Scientist: The site on the target, Protein TusB from Enterobacterales, mixes exposed aromatic and aliphatic side chains with polar and charged ones. How does a 65-residue minibinder cover the greasy part while satisfying its polar neighbours?

Target sequence: MLHTLAKSPTAADLTTLCAIAGNNDAILLLQDGVLCGLVNTHSLEKLISASTSLYALKADVIARGLSARISSNIVLLDYNQFVELSVKHPQQLSW

Starting binder: DRLKKFFDSQIKKVAKSPEAKEIAESIAKLLIKYVEELPGEEKERAEQNAMNTFSIIIDNMMANQ

Predicted starting complex, target first:
């Protein structure tokens, strides 16, 4: 399962996402959802605790000026790498 | 086919930027190739996945222009 998270920490249901996401799933942060992956945040601690692979769209991180603040636990993807991730996970769920 | 028609309609949204259009066309070709390599029983789900993935990318390109 590929979980896409486009909502900021204040709007996102991270508790449910982390409860549903399995070990073989992936979480992709995109749009305002990249704010959930910043260092020294409660949202990042929740995401890391889920033991699920964490990704973010590089374009969204750069557009918000967050390159220095995004956690090293999160793998930044360009669009081609996003396509490759989506191929590995035939089912997607939006949050 | 239906997948190609969908991608062509989405690419028009970024066609004013030659760079974005070229990237979008390259991504569309990659997604079509992946779907065509799958057996028929998996194709419908793969087409839906490809359309969703492409829409996310196009929307992202538009937001960053």
């Amino acid at each position: 399962m590929l979980h896409t998270l486009a909502k900021s920490p204040t709007a996102a249901d991270l508790t449910t996402l982390c409860a549903i996401a399995g070990n073989n799933d992936a979480i992709l942060l995109l749009q305002d959802g990249v704010l959930c992956g910043l260092v020294n945040t409660h949202s990042l601690e929740k995401l890391i605790s889920a033991s699920t692979s964490l990704y973010a769209l590089k374009a969204d991180v750069i557009a918000r000026g967050l390159s220095a603040r995004i956690s090293s636990n999160i793998v930044l993807l360009d669009y081609n790498q996003f396509v490759e991730l989506s191929v590995k996970h035939p089912q997607q769920l939006s949050w | 086919d239906r997948l190609k028609k969908f991608f062509d309609s989405q690419i028009k949204k970024v066609a004013k930027s030659p760079e974005a259009k070229e990237i979008a066309e390259s991504i569309a070709k990659l997604l079509i190739k992946y779907v065509e390599e799958l057996p028929g029983e998996e194709k419908e789900r793969a087409e839906q996945n490809a359309m969703n993935t492409f829409s996310i990318i196009i929307d992202n390109m538009m937001a960053n222009q």

Colleague: Every structure and binding outcome here is a computer prediction, not a measurement. At the start, the binder's helix 2 lies against target Y79, V83 and V87, while helix 3 covers target Y79 and F82 and hydrogen-bonds to target D60, Y79, S86 and Q92. Each step edits the incumbent, the best binder so far.

Scientist: Take T53→Y and N64→H, in helix 3. T53 rests on target F82, V83 and S86 and hydrogen-bonds to S86 and Q92; binder N64 only grazes the target. What is the expected effect on binding?

Colleague: It is expected to diminish greatly, so the start stays. The variant has no reliable placement on the target. Tyrosine may be too bulky for threonine's niche, though neither edit is isolated.

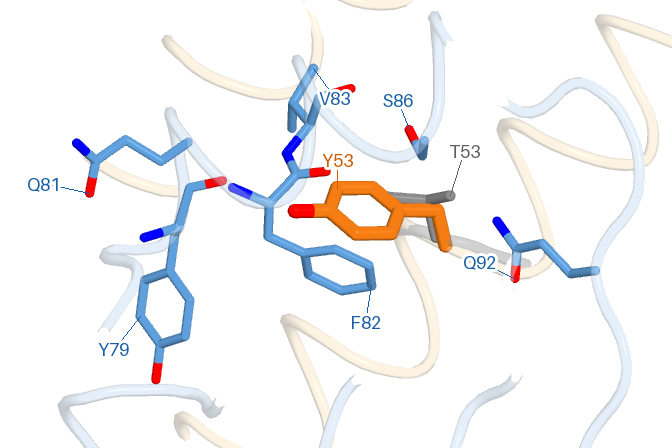
T53→Y laid onto the earlier pose near target F82, V83, S86 and Q92, with the old side chain gray, the new orange and target residues blue. Throughout, dashed lines are the polar contacts of just the one model drawn; some don't hold up in repeat predictions, and the text doesn't count them.

Scientist: Next come F7→L in helix 1 and I23→Q in helix 2. F7 has no lasting target contact, and I23 brushes target Y79. Is predicted binding lower or higher?

Colleague: Higher, and both edits carry forward. Binder Q23 settles against target Y79, while binder L7 stays off the interface. The added contact may help, but so might a change within the binder's fold.

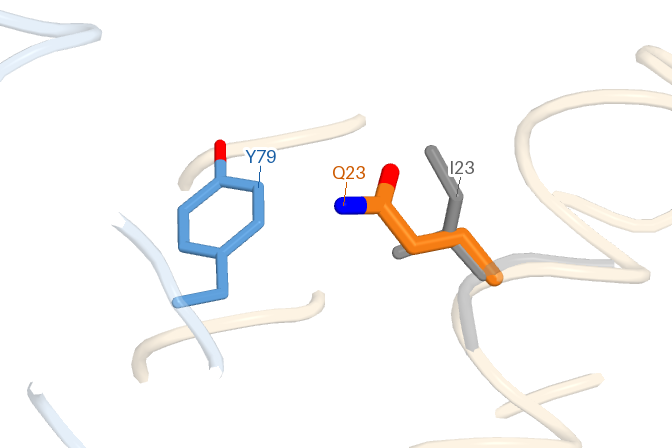
I23→Q beside target Y79.

Scientist: Assume T53→V and N60→R. T53 hydrogen-bonds to target S86 and Q92, and N60, also in helix 3, to target D60 and Y79. Is binding predicted to drop?

Colleague: Yes, it is predicted to drop sharply. Binder R60 forms a salt bridge with target D60, close to the like-charged target R64. Binder V53 still touches target F82 and S86 but lacks threonine's hydroxyl and both its hydrogen bonds, a plausible cost.

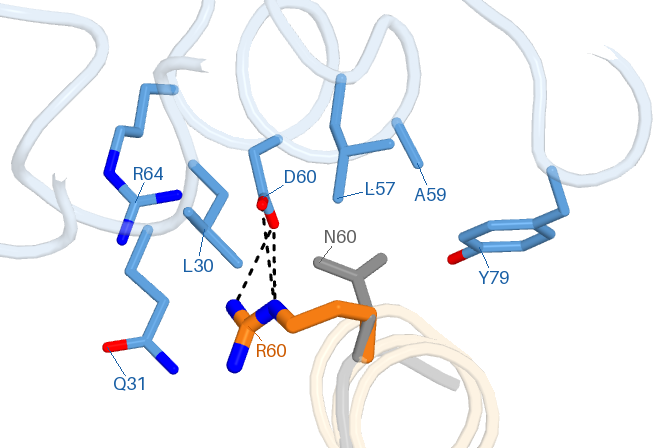
N60→R among target Q31, D60, R64 and Y79.

Scientist: What effect is expected from I27→M with T53→Y? I27, in helix 2, leans on target Y79, and T53 sits against target F82, V83 and S86.

Colleague: Binding is expected to be much weaker, and no dependable pose emerges. Both variants with tyrosine at 53 behave this way, which suggests crowding there.

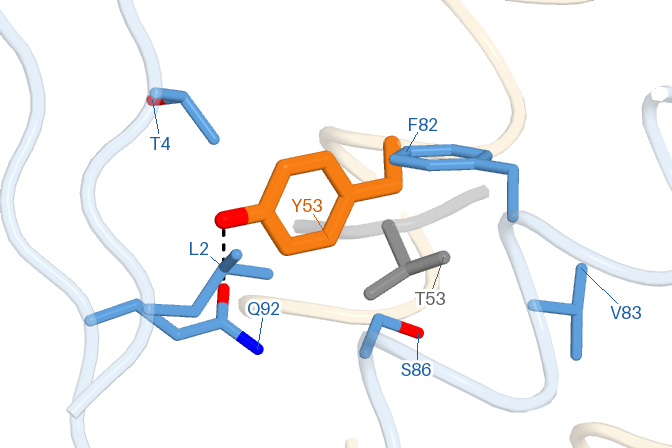
T53→Y near target F82, V83, S86 and Q92.

Scientist: Now pair I27→A with N60→R. Both old residues touch target Y79, and the asparagine also bonds to target D60. Is modelled binding lower or higher?

Colleague: Higher, making this the incumbent. The backbone of binder A27 hydrogen-bonds to target N80, which also gains a bond from binder S26 and packing from binder L30. Binder Y34 reaches target V83, while binder Q23 loosens from target Y79. The arginine lies along target L30, Q31 and L57 and pairs with D60, near R64. Alanine may let helix 2 sit closer, though the edits share the credit.

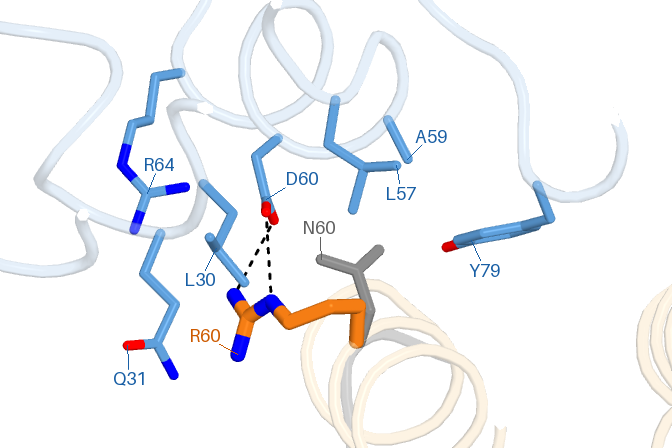
N60→R among target L30, Q31, L57, D60 and R64.

Scientist: Suppose I56→T and R60→K, in helix 3. I56 touches target F82, and R60 has that salt bridge and packing. Is binding predicted to drop?

Colleague: Yes, steeply. Binder T56 still meets target F82, and the lysine keeps the salt bridge but loses target L30 and Q31. Poorer hydrophobic coverage may be responsible; keeping the charge is apparently not enough.

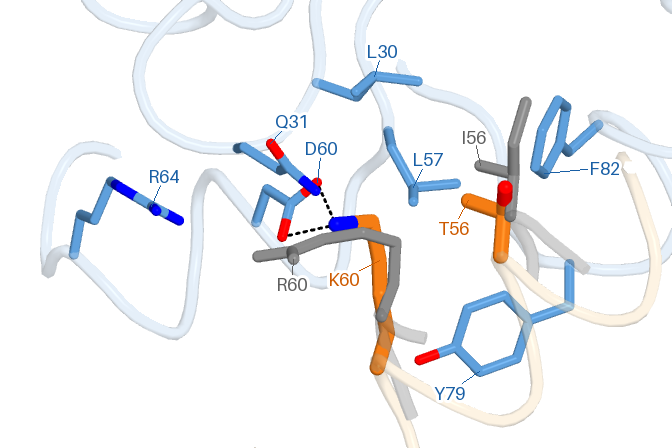
R60→K and I56→T with target L57, D60 and F82.

Scientist: Consider Q23→E and R60→T. Q23 now only skims target Y79 and N80, whereas R60 spans target L30, Q31, L57 and D60. What is the expected effect?

Colleague: Binding is expected to diminish. Binder E23 rests on target Y79, but the threonine hardly reaches arginine's partners. Losing those contacts with little in return is the likely cause.

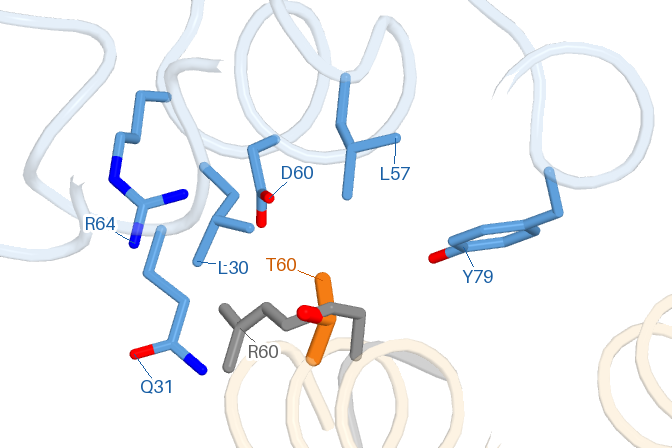
R60→T near target L30, Q31, L57 and D60.

Scientist: Take L31→F in helix 2, where leucine touches target V83, and I56→Y, where isoleucine touches target F82. Is predicted binding lower or higher?

Colleague: Much lower. Binder F31 spreads over target V83, S86 and V87, and binder Y56 adds target L30, Q31 and a hydrogen bond to D60. However, binder Y34 loses target V83, and binder N49 loses its bond to target S86. The rings may push their neighbours out of position.

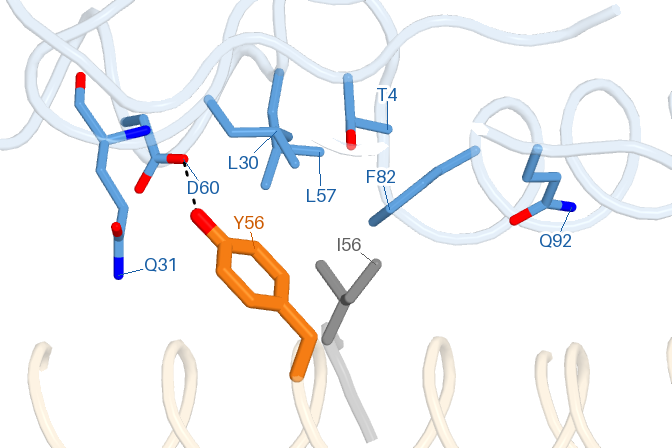
I56→Y among target L30, Q31, D60 and F82.

Scientist: Assume Q23→E and I32→L, both in helix 2. Q23 grazes target Y79 and N80, and I32 makes no stable contact. Is a drop predicted?

Colleague: No, binding is predicted to stay about level, and the incumbent stands. Neither position changes its contacts, so both look peripheral. That also points toward R60→T as the liability in the earlier pairing with Q23→E.

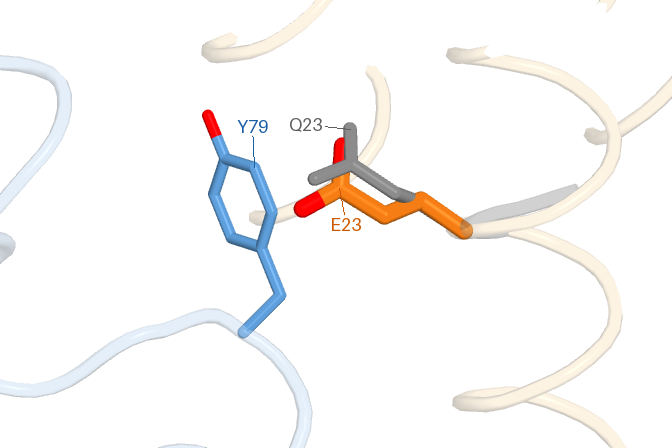
Q23→E beside target Y79.

Scientist: What should be expected of A27→E with D59→H? A27 bonds through its backbone to target N80, and D59, in helix 3, brushes target Q31.

Colleague: A large loss of binding is expected. Binder E27 contacts target N80 and V83 and bonds to the N80 backbone, but binder S26 and L30 both let go of that asparagine. Binder H59 has no persistent contact. The longer glutamate plausibly disturbs how helix 2 sits.

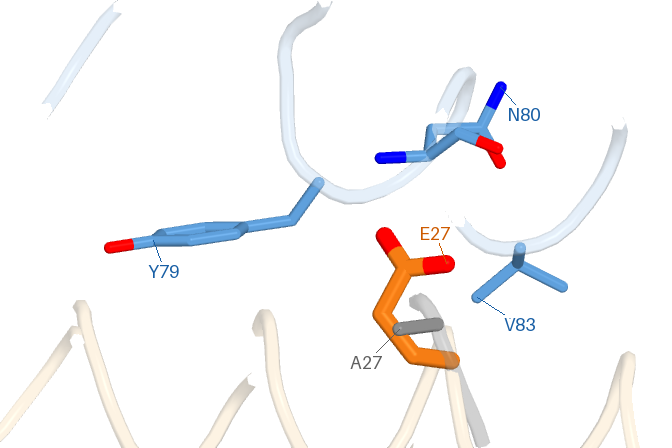
A27→E near target Y79, N80 and V83.

Scientist: Take S26→E and I57→F. S26 hydrogen-bonds to target N80, and I57, in helix 3, lies against target Y79 and F82. Is computed binding lower or higher?

Colleague: Far lower. Binder F57 adds target V83, but binder E26 has no steady partner, and binder A27 and L30 also lose target N80. Either edit could be dislodging helix 2.

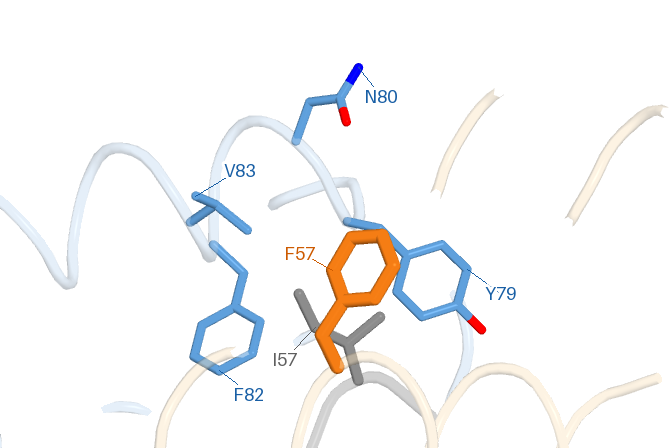
I57→F among target Y79, F82 and V83.

Scientist: Suppose N49→R and R60→S. N49, in helix 3, bonds to target Q92 and the S86 backbone and touches P90; binder R60 pairs with target D60. Is binding predicted to fall?

Colleague: Yes, it is predicted to fall. Binder R49 touches target P90 and bonds to its backbone, giving up both original bonds. Binder S60 bonds to target D60 and Y79 but misses L30, Q31 and L57. Either trade could explain it.

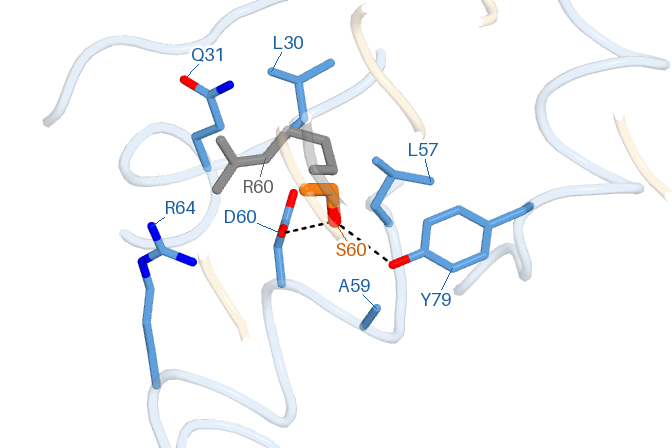
R60→S near target D60 and Y79.

Scientist: How are L30→V and I56→V expected to affect binding? Binder L30 rests on target N80, and binder I56 on target F82.

Colleague: They are expected to weaken it greatly. Binder V56 keeps target F82, but binder V30 shifts to target V83, and the bonds from binder S26 and A27 to target N80 vanish. Even conservative trimming seems able to upset the fit.

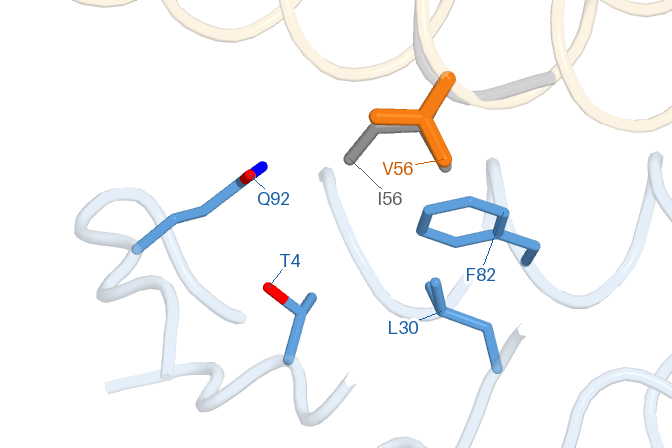
I56→V near target L30 and F82.

Scientist: Consider D59→Y and R60→M. D59 scarcely reaches target Q31, while R60 combines packing with its salt bridge. Is predicted binding lower or higher?

Colleague: Much lower. Binder Y59 presses on target Q31, and the methionine retains target L30, Q31 and L57 without the salt bridge. Leaving target D60 without a partner may matter, but binder T53 also loses target V83, so the cause is uncertain.

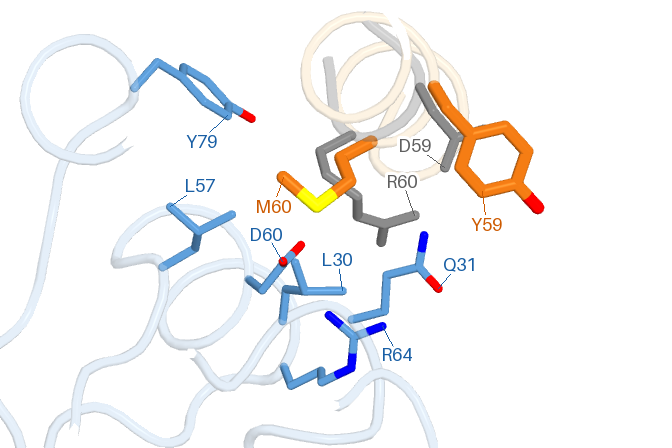
R60→M and D59→Y with target L30, Q31, L57 and D60.

Scientist: Assume Q23→V, at the light contact with target Y79 and N80, and R60→D, reversing the charge facing target D60. Is binding predicted to drop?

Colleague: No, it is predicted to stay roughly level, and the incumbent remains. Binder V23 lies against target Y79. The new aspartate hydrogen-bonds to target Q31 and Y79, despite the like charge of target D60 nearby. These contacts may compensate, so the salt bridge appears dispensable.

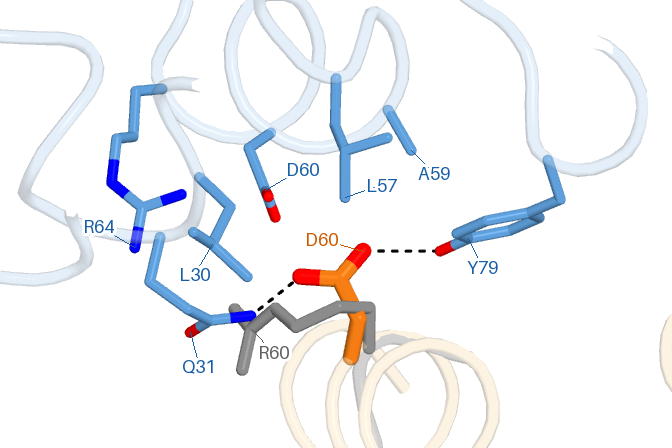
R60→D among target Q31, D60, R64 and Y79.

Scientist: What is the expected effect of A27→G and D59→M? A27 has its backbone bond to target N80, and D59 skims target Q31.

Colleague: Binding is expected to diminish. Glycine keeps the bond, and methionine finds no steady partner. Binder Y34 and T53 lose target V83, and binder N49 loses target P90. Glycine's flexibility may make helix 2 less stable.

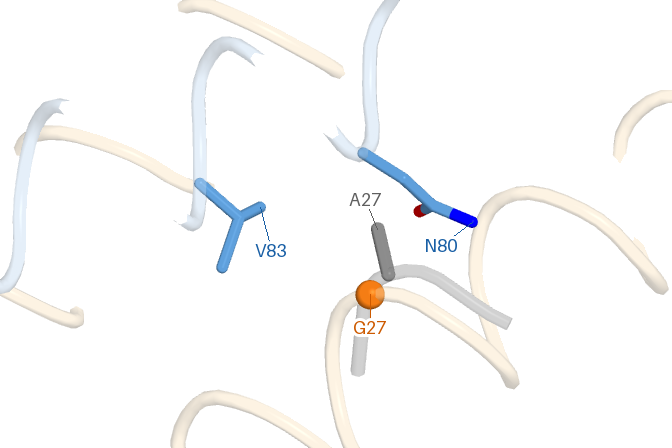
A27→G near target N80 and V83.

Scientist: Take L31→K and R60→E. L31 covers target V83, and R60 pairs with target D60. Is modelled binding lower or higher?

Colleague: Far lower, with no trustworthy pose from which to read contacts. A charge against greasy target V83 is a reasonable suspect. Glutamate might also repel target D60, although aspartate is tolerated there alongside Q23→V.

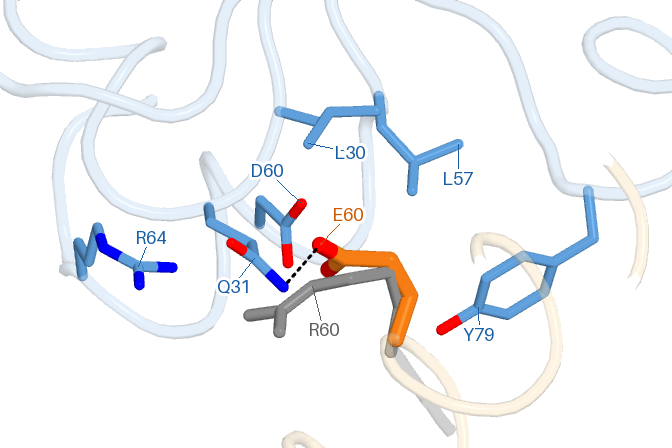
R60→E near target Q31, D60, R64 and Y79.

Scientist: Which design is best overall?

Colleague: The one carrying F7→L, I23→Q, I27→A and N60→R. It is predicted to bind far better than the start, with a confidently modelled interface in which binder N64 also bonds to target D60 and touches A63.

Final binder: DRLKKFLDSQIKKVAKSPEAKEQAESAAKLLIKYVEELPGEEKERAEQNAMNTFSIIIDRMMANQ

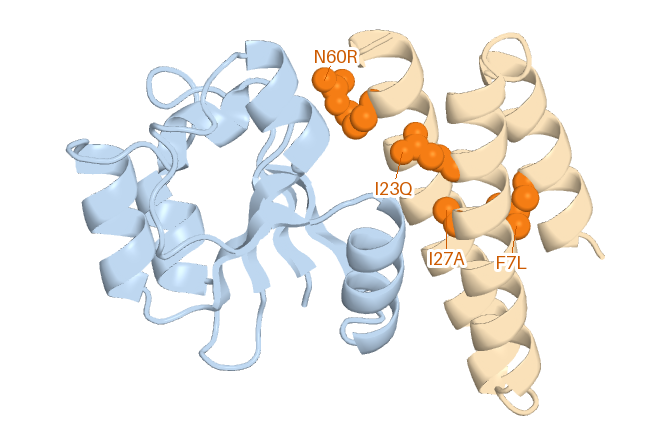
The final complex, with the target pale blue, the binder pale orange and side chains that differ from the start as orange spheres.

Scientist: So what does this target want from a binder?

Colleague: Because the edits come in pairs, individual preferences are inferred. On helix 2, the predictions favor small S26 and A27, with L30, gathered around target N80, and binder L31 and Y34 covering target V83 and V87.

On helix 3, they favor compact hydrogen bonders, N49 and T53, facing target S86 and Q92, and medium hydrophobic side chains, I56, I57 and M61, over target Y79 and F82. Binder position 60 seems to suit a residue that combines packing with polar bonds and engages target Q31: arginine, or about equally aspartate when paired with binder V23.

The predictions disfavor tyrosine or valine at binder position 53, glutamate or glycine at 27, larger rings at 31, 56 and 57, shorter side chains at 30 and 56, and charge at 26 or 31. Extra contacts are not favored when they cost the existing hydrogen bonds to target N80 and S86.